Biochemist: The target is a putative DNA-binding transcriptional regulator from Methanococcus voltae: MDRILVQNISNLMASEVRAKIYIFLRKFEKSTVEEIANGTGIYPSTVRESILEMYNLGYVNREKMKKEGLGKKPYIYSAVEPSAIIQKISEKVQERLNDLIDIDDRIEGKPATINGPINIEINIASDK

The starting nanobody is: EVQLVESGGGLVQAGGSLRLSCVASGIDDEDGSKAWYRQPPGNERDWVATILGKDGIQADSVKGRFTVSRDNAKNTLYLQMNSLEPEDTATYYCWDTRREIWGQGTLVTVSS

Here is the predicted structure of the unmutated complex.
């Protein structure tokens, strides 16, 4: 797995585990937790926790696997397109930058500014 | 019509080797994800191995003993099974991830 790519995505997603899962799903498409764990080298319990977070953040989708015979039907996960999550990531970054510019007021217990002075706009020339 | 047909199952002694084949028909996706699963008698169907393109991953229980591969010219997925153990006895199924379809299965019986 590309170390530079993992580092850059880790910074964006605030987690190396999330980055590895996302990158794996971009390559292997639809995958179960067991497949992800074996492909990434991450323990299944850690994958399960992190992928639930990623689902709630809108970074992955899931569906029940069509499976005949005995046993439970595990979820199959897929990565959401990068363009679809970039806006969510930029909003989180914007929030953090506005917290930083207000840091002295926040330390003194003053309420956060409703409309922070920093605004990030992302324009994507092409989308997949 | 898309179909997956497994073959190559049979009776084999512990320590032996066997190669399973899964021929895909009606599929034009040479690099699509395909997988092997197995269902031991009276048990859940468990993941064995997955291939996407030429990159394969295997479950921990079979890592080092089983290898998944593909021959795009024959539209065929393979599972090479070495160092077989009685606990490998199961019906082995081919799975196409994109189309979410199963083959009919091929029985592997490993005797002690």
């Amino acid at each position: 797995m590309d170390r530079i790519l993992v580092q850059n995505i880790s910074n964006l997603m605030a987690s190396e585990v999330r980055a590895k899962i996302y990158i794996f799903l971009r390559k292997f498409e639809k995958s179960t937790v067991e497949e992800i764990a074996n492909g990434t080298g991450i323990y299944p319990s850690t994958v399960r926790e992190s992928i639930l977070e990623m689902y709630n953040l809108g970074y992955v989708n899931r569906e029940k696997m069509k499976k005949e015979g005995l046993g439970k039907k595990p979820y199959i996960y897929s990565a959401v397109e990068p363009s679809a999550i970039i806006q969510k990531i930029s909003e989180k970054v914007q929030e953090r930058l506005n917290d930083l510019i207000d840091i002295d007021d926040r330390i003194e217990g003053k309420p956060a500014t409703i409309n922070g002075p920093i605004n990030i706009e992302i324009n994507i020339a092409s989308d997949k | 019509e898309v179909q997956l047909v497994e073959s190559g199952g049979g009776l084999v002694q512990a320590g032996g080797s066997l190669r399973l084949s899964c021929v895909a028909s009606g599929i034009d996706d040479e690099d699509g994800s395909k997988a092997w699963y197995r269902q031991p008698p009276g048990n859940e169907r468990d993941w064995v191995a997955t291939i996407l393109g030429k990159d394969g991953i295997q479950a921990d229980s079979v890592k080092g003993r089983f290898t998944v591969s593909r021959d795009n010219a024959k539209n065929t997925l393979y599972l090479q099974m070495n160092s077989l153990e009685p606990e490998d006895t199961a019906t082995y199924y081919c799975w196409d991830t994109r189309r979410e379809i199963w083959g009919q299965g091929t029985l592997v019986t490993v005797s002690s």

Structural biologist: Every structure and binding outcome here is predicted from a model of the interface, not measured.

Biochemist: Numbering each chain sequentially, CDR3's Thr97 touches target Lys30, and its Glu100 salt-bridges that lysine but lies near target Glu63. Do T97F and E100A make the binder less sticky?

Structural biologist: Yes, it is predicted to be less sticky. No reliable pose emerges, so blaming the lost salt bridge or the added bulk is guesswork.

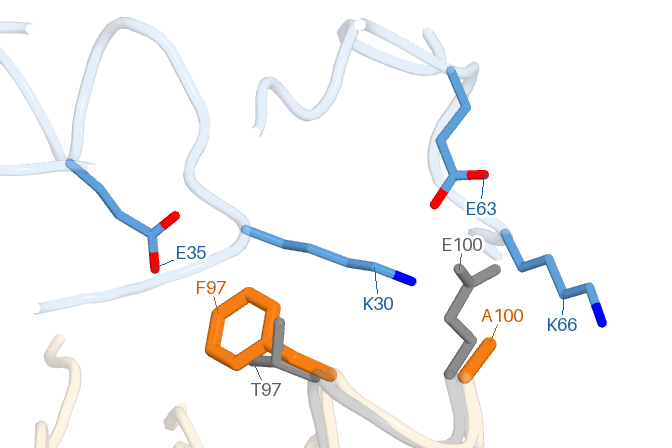
T97F and E100A overlaid on the earlier pose, with old side chains gray, new ones orange, and target Lys30, Glu35, Glu63 and Lys66 blue. Dashes in these pictures mark polar contacts in a single prediction; the text follows the consensus of the predictions, so the two can differ.

Biochemist: CDR2's Thr50 hydrogen-bonds to target Glu35. Does T50H hurt or help, paired with T97D beside target Lys30?

Structural biologist: It hurts predicted binding and leaves the placement uncertain. Histidine may not reproduce threonine's hydrogen bond.

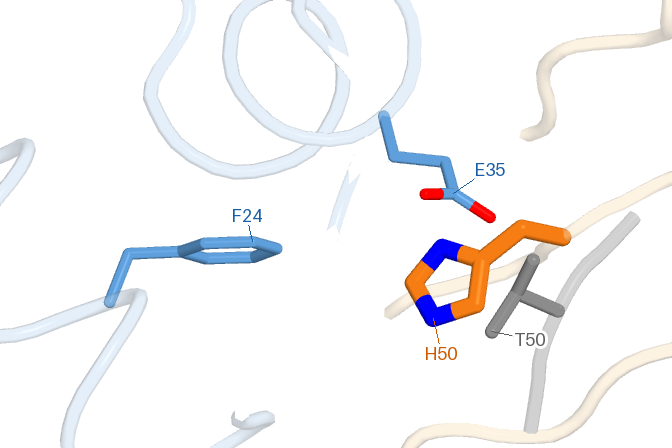
T50H with target Phe24 and Glu35.

Biochemist: Imagine T50I, removing that same hydroxyl, with I57K, where CDR2's Ile57 meets target Phe24, Glu35 and Gly39. How would affinity compare?

Structural biologist: Expected affinity is lower than the start's. The geometry is unresolved, but losing polar and hydrophobic contacts together is plausibly costly.

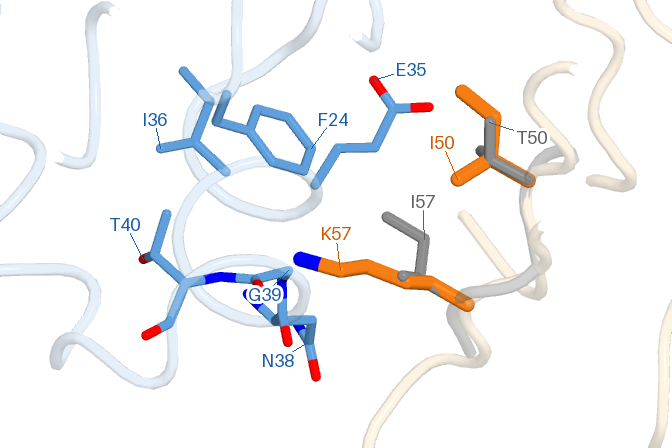
T50I and I57K overlaid on the earlier pose, near target Phe24, Glu35 and Gly39.

Biochemist: Binder Leu52 rests against target Lys27 and Phe28, while binder Arg98 grazes target Lys30. Any benefit from L52W with R98L?

Structural biologist: None, the pair is a predicted liability. Tryptophan may be too large, though there is no dependable structure to check.

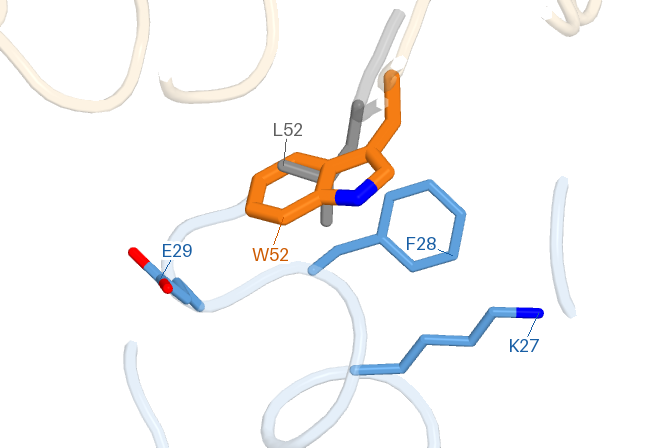
L52W with target Lys27, Phe28 and Glu29.

Biochemist: Do T97F and R98L, both replacing neighbors of target Lys30, make a better binder?

Structural biologist: No, a worse one in the model, with no settled pose. Each swap recurs from a losing mutant, but neither appears alone.

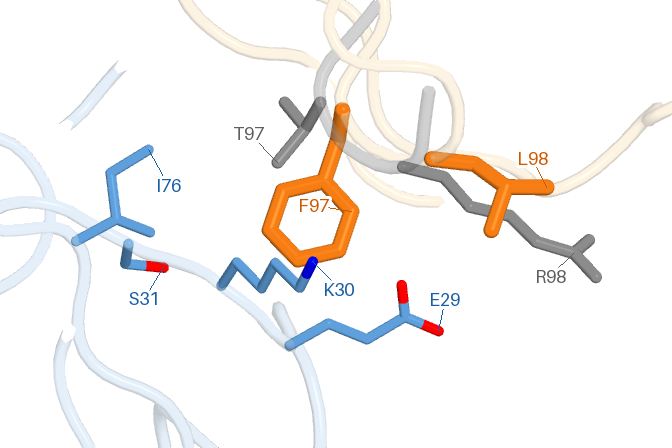
T97F and R98L overlaid on the earlier pose, near target Glu29, Lys30 and Ile76.

Biochemist: Binder Ala59 skims target Glu34 and Asn38. Does A59M sacrifice strength when E100D also shortens the acid paired with target Lys30?

Structural biologist: Yes, computed strength falls, and the contacts are unclear. Keeping the negative charge seems insufficient in this mutant.

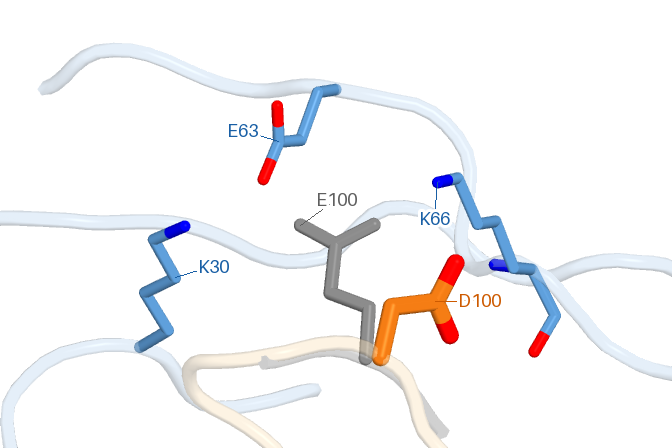
E100D overlaid on the earlier pose, near target Lys30, Glu63 and Lys66.

Biochemist: With I57P and T97P, replacing side chains that touch target Phe24 and Lys30 respectively, is the binder less sticky?

Structural biologist: Yes, by prediction, so the start remains the best design so far. Proline restricts the backbone and may distort these segments, but no trustworthy pose confirms it.

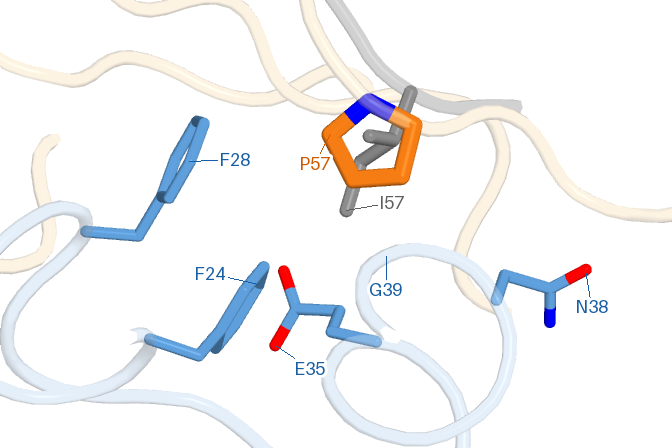
I57P with target Phe24, Phe28 and Glu35.

Biochemist: CDR1's Ser33 has no lasting contact, and binder Glu100 sits by target Lys30 and Glu63. Do S33Q and E100Q hurt or help?

Structural biologist: They help predicted binding greatly, and both carry forward. Binder Gln33 lies against target Phe28 and hydrogen-bonds to the backbone of Glu29 and Lys30. Binder Gln100 hydrogen-bonds to target Glu63 and the Lys66 backbone. Longer reach at 33 and relief of charge repulsion at 100 could each contribute.

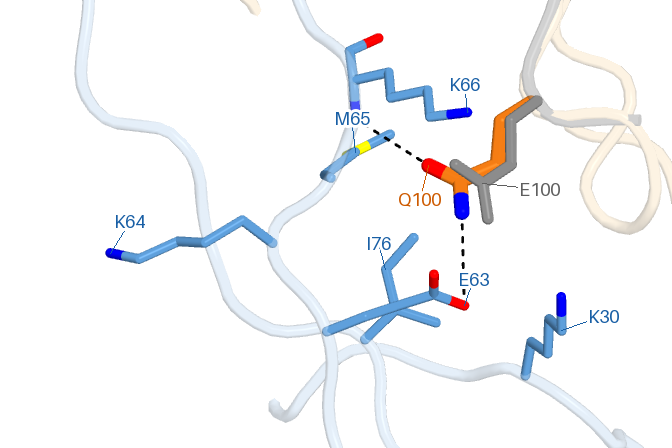
E100Q with target Lys30, Glu63 and Lys66.

Biochemist: In CDR2, Gly56 has no consistent partner and Gln58 only brushes target Asn38. Imagine adding G56T and Q58T: how does affinity compare?

Structural biologist: Modelled affinity is higher, and both stay. Binder Thr56 still lacks a partner, but the Thr58 backbone and binder Asp60 now hydrogen-bond to target Asn38. The segment may simply sit more favorably.

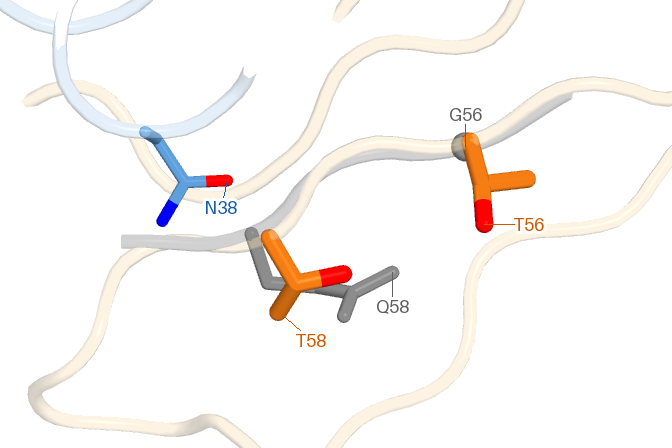
G56T and Q58T with target Asn38.

Biochemist: Binder Ile57 now touches target Phe24, Phe28 and Glu35, while binder Gln100 bonds to target Glu63 and Lys66. Any benefit from I57K with Q100Y?

Structural biologist: None, they are a large predicted liability, without a credible pose. Lysine may suit the aromatic patch poorly, and tyrosine may not fit glutamine's place.

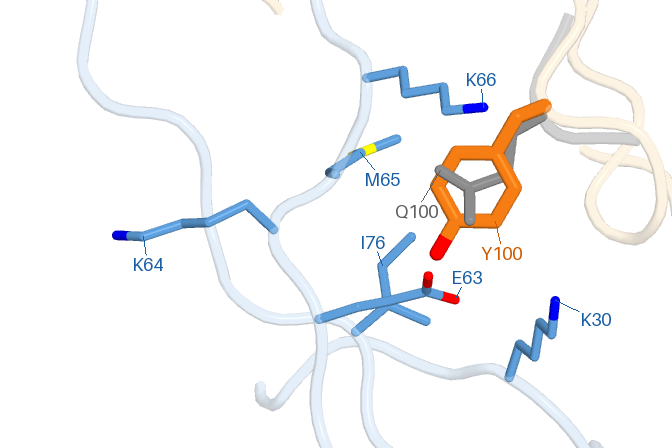
Q100Y overlaid on the earlier pose, near target Glu63, Met65 and Lys66.

Biochemist: Binder Leu52 still contacts target Lys27 and Phe28, and binder Thr97 target Lys30. Do L52K and T97V make a better binder?

Structural biologist: Yes, the prediction makes this the best design so far. Binder Lys52 keeps contact with target Phe28 and salt-bridges target Glu29, which also pairs with binder Arg98. Binder Val97 meets target Lys30 and Ile76. The gain could come from charge pairing, nonpolar contact or both.

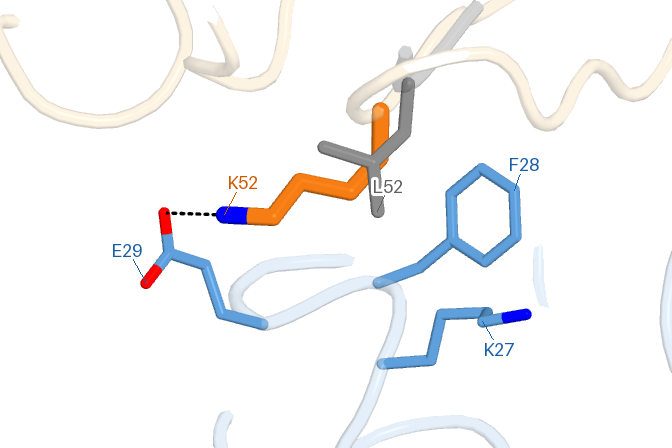
L52K with target Lys27, Phe28 and Glu29.

Biochemist: Binder Gln33 holds the target backbone at Glu29 and Lys30, and binder Val97 touches target Lys30 and Ile76. Do Q33W and V97E sacrifice strength?

Structural biologist: Yes, predicted strength drops sharply. Placement is uncertain, but tryptophan probably forfeits glutamine's hydrogen bonds, and glutamate puts charge beside a hydrophobic residue.

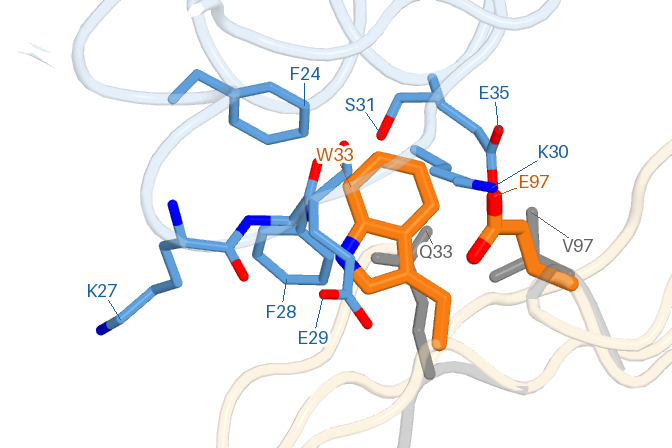
Q33W and V97E overlaid on the earlier pose, near target Phe28, Glu29 and Lys30.

Biochemist: Binder Gln100 now bonds to target Glu63 and the backbone of Lys64 and Lys66. Does Q100R, with V97R beside target Ile76, make the binder less sticky?

Structural biologist: Yes, far less in the model. Binder Arg97 salt-bridges target Glu35, and binder Arg100 pairs with target Glu63 but approaches target Lys30. That repulsion, with the loss of glutamine's backbone bonds and the Ile76 contact, may outweigh the new bridges.

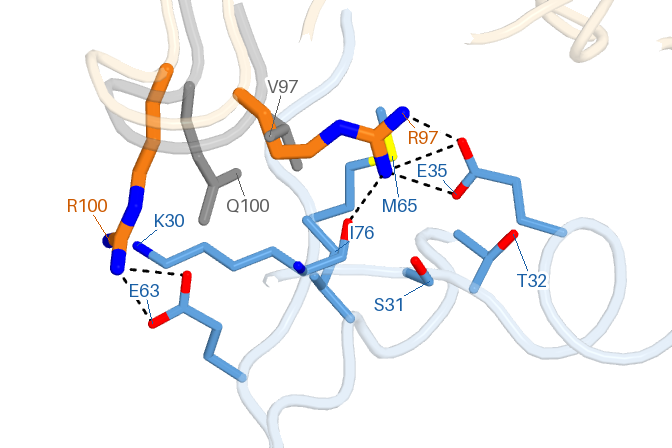
V97R and Q100R with target Lys30, Glu35 and Glu63.

Biochemist: Binder Lys52 pairs with target Glu29, and binder Thr58's backbone bonds to target Asn38. Do K52D and T58N hurt or help?

Structural biologist: They hurt predicted binding badly. Aspartate would likely repel target Glu29, though no firm pose shows it.

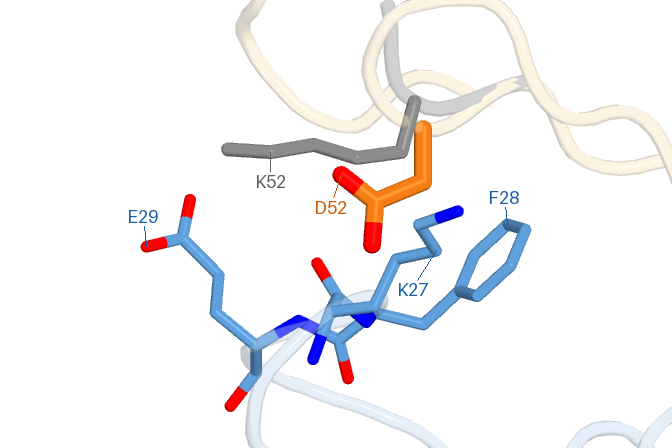
K52D overlaid on the earlier pose, near target Lys27, Phe28 and Glu29.

Biochemist: Imagine K52R at that salt bridge, with I57S replacing the isoleucine against target Phe24 and Phe28. How would affinity compare?

Structural biologist: Computed affinity is far lower, and the arrangement is unresolved. Arginine keeps the charge, so lost hydrophobic contact is a suspect, but arginine's shape could matter too.

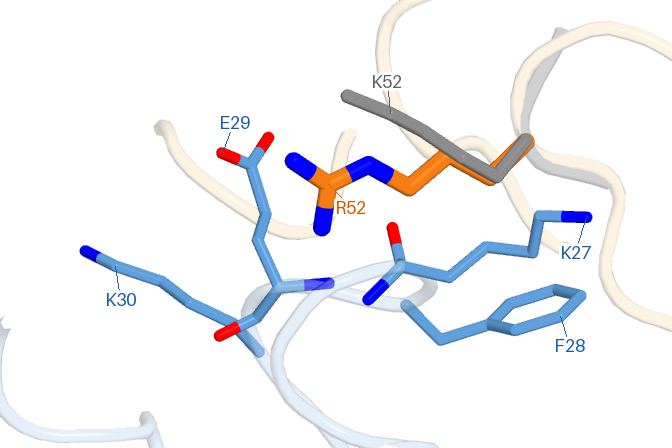
K52R overlaid on the earlier pose, near target Phe28, Glu29 and Lys30.

Biochemist: Binder Asp55 salt-bridges target Lys27, and binder Trp95 leans on target Met65. Any benefit from D55N with W95Y?

Structural biologist: None, the predicted cost is large. Binder Asn55 still touches target Lys27 and Phe28, and binder Tyr95 still meets target Met65. However, the salt bridge disappears, as does binder Thr58's bond to target Asn38. Those losses or the smaller ring may be responsible.

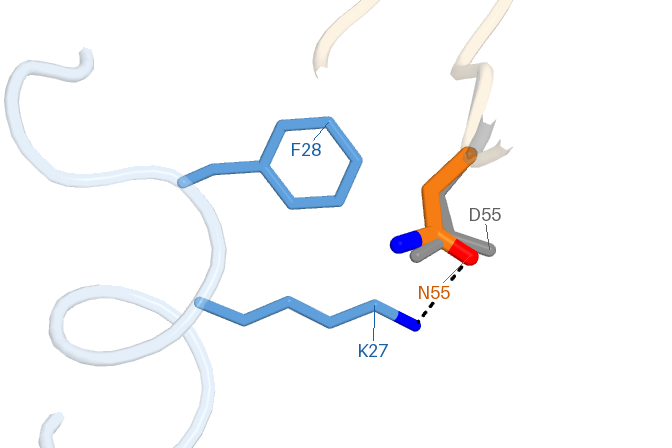
D55N with target Lys27 and Phe28.

Biochemist: Binder Thr58 bonds to target Asn38, and binder Val97 contacts target Lys30 and Ile76. Do T58K and V97A make a better binder?

Structural biologist: No, predicted binding is about the same, and neither is kept. Binder Lys58 retains the backbone bond, while Ala97 only grazes target Lys30. Binder Arg98 loses its salt bridge, perhaps offset by binder Lys52 newly bonding to the backbone of target Lys27.

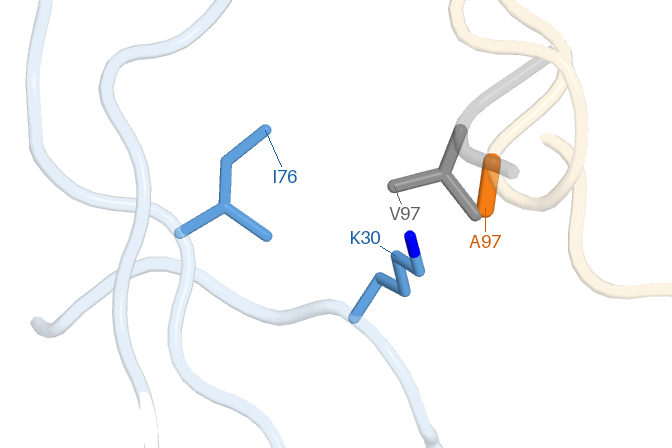
V97A with target Lys30 and Ile76.

Biochemist: Which design comes out best overall?

Structural biologist: The one carrying S33Q, L52K, G56T, Q58T, T97V and E100Q, with a confidently modelled interface and far better predicted binding than the start: EVQLVESGGGLVQAGGSLRLSCVASGIDDEDGQKAWYRQPPGNERDWVATIKGKDTITADSVKGRFTVSRDNAKNTLYLQMNSLEPEDTATYYCWDVRRQIWGQGTLVTVSS

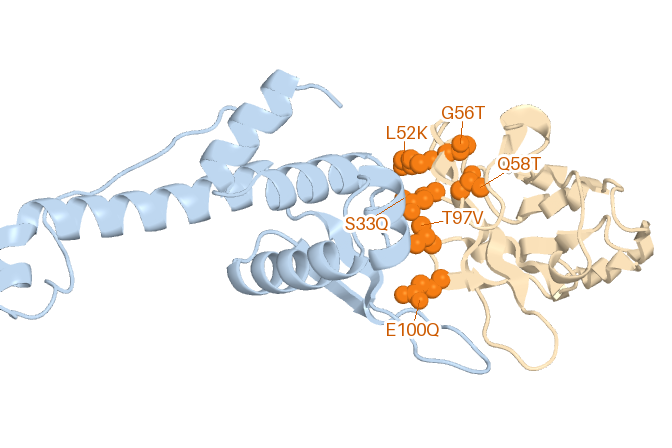
The final complex, target pale blue and binder pale orange, with side chains that differ from the start as orange spheres.

Biochemist: What does this target want from a binder?

Structural biologist: The predictions favor glutamines at binder positions 33 and 100 to hydrogen-bond with the target backbone. They favor lysine at 52 and arginine at 98 facing target Glu29, and aspartate at 55 facing target Lys27. Isoleucine at 57 covers target Phe24 and Phe28, threonine at 50 bonds to target Glu35, and a small nonpolar residue suits 97. Position 58 bonds through its backbone and appears more tolerant.

Binder Tyr37, Trp95 and Trp102 gather around target Met65, while binder Trp47 lies along the target's Glu34 to Asn38 stretch.

The predictions discourage bulk or charge at 97, charged or aromatic residues at 100, an acid at 52, and polar residues or proline at 57. Because the swaps all come in pairs, each preference at a single position remains an inference.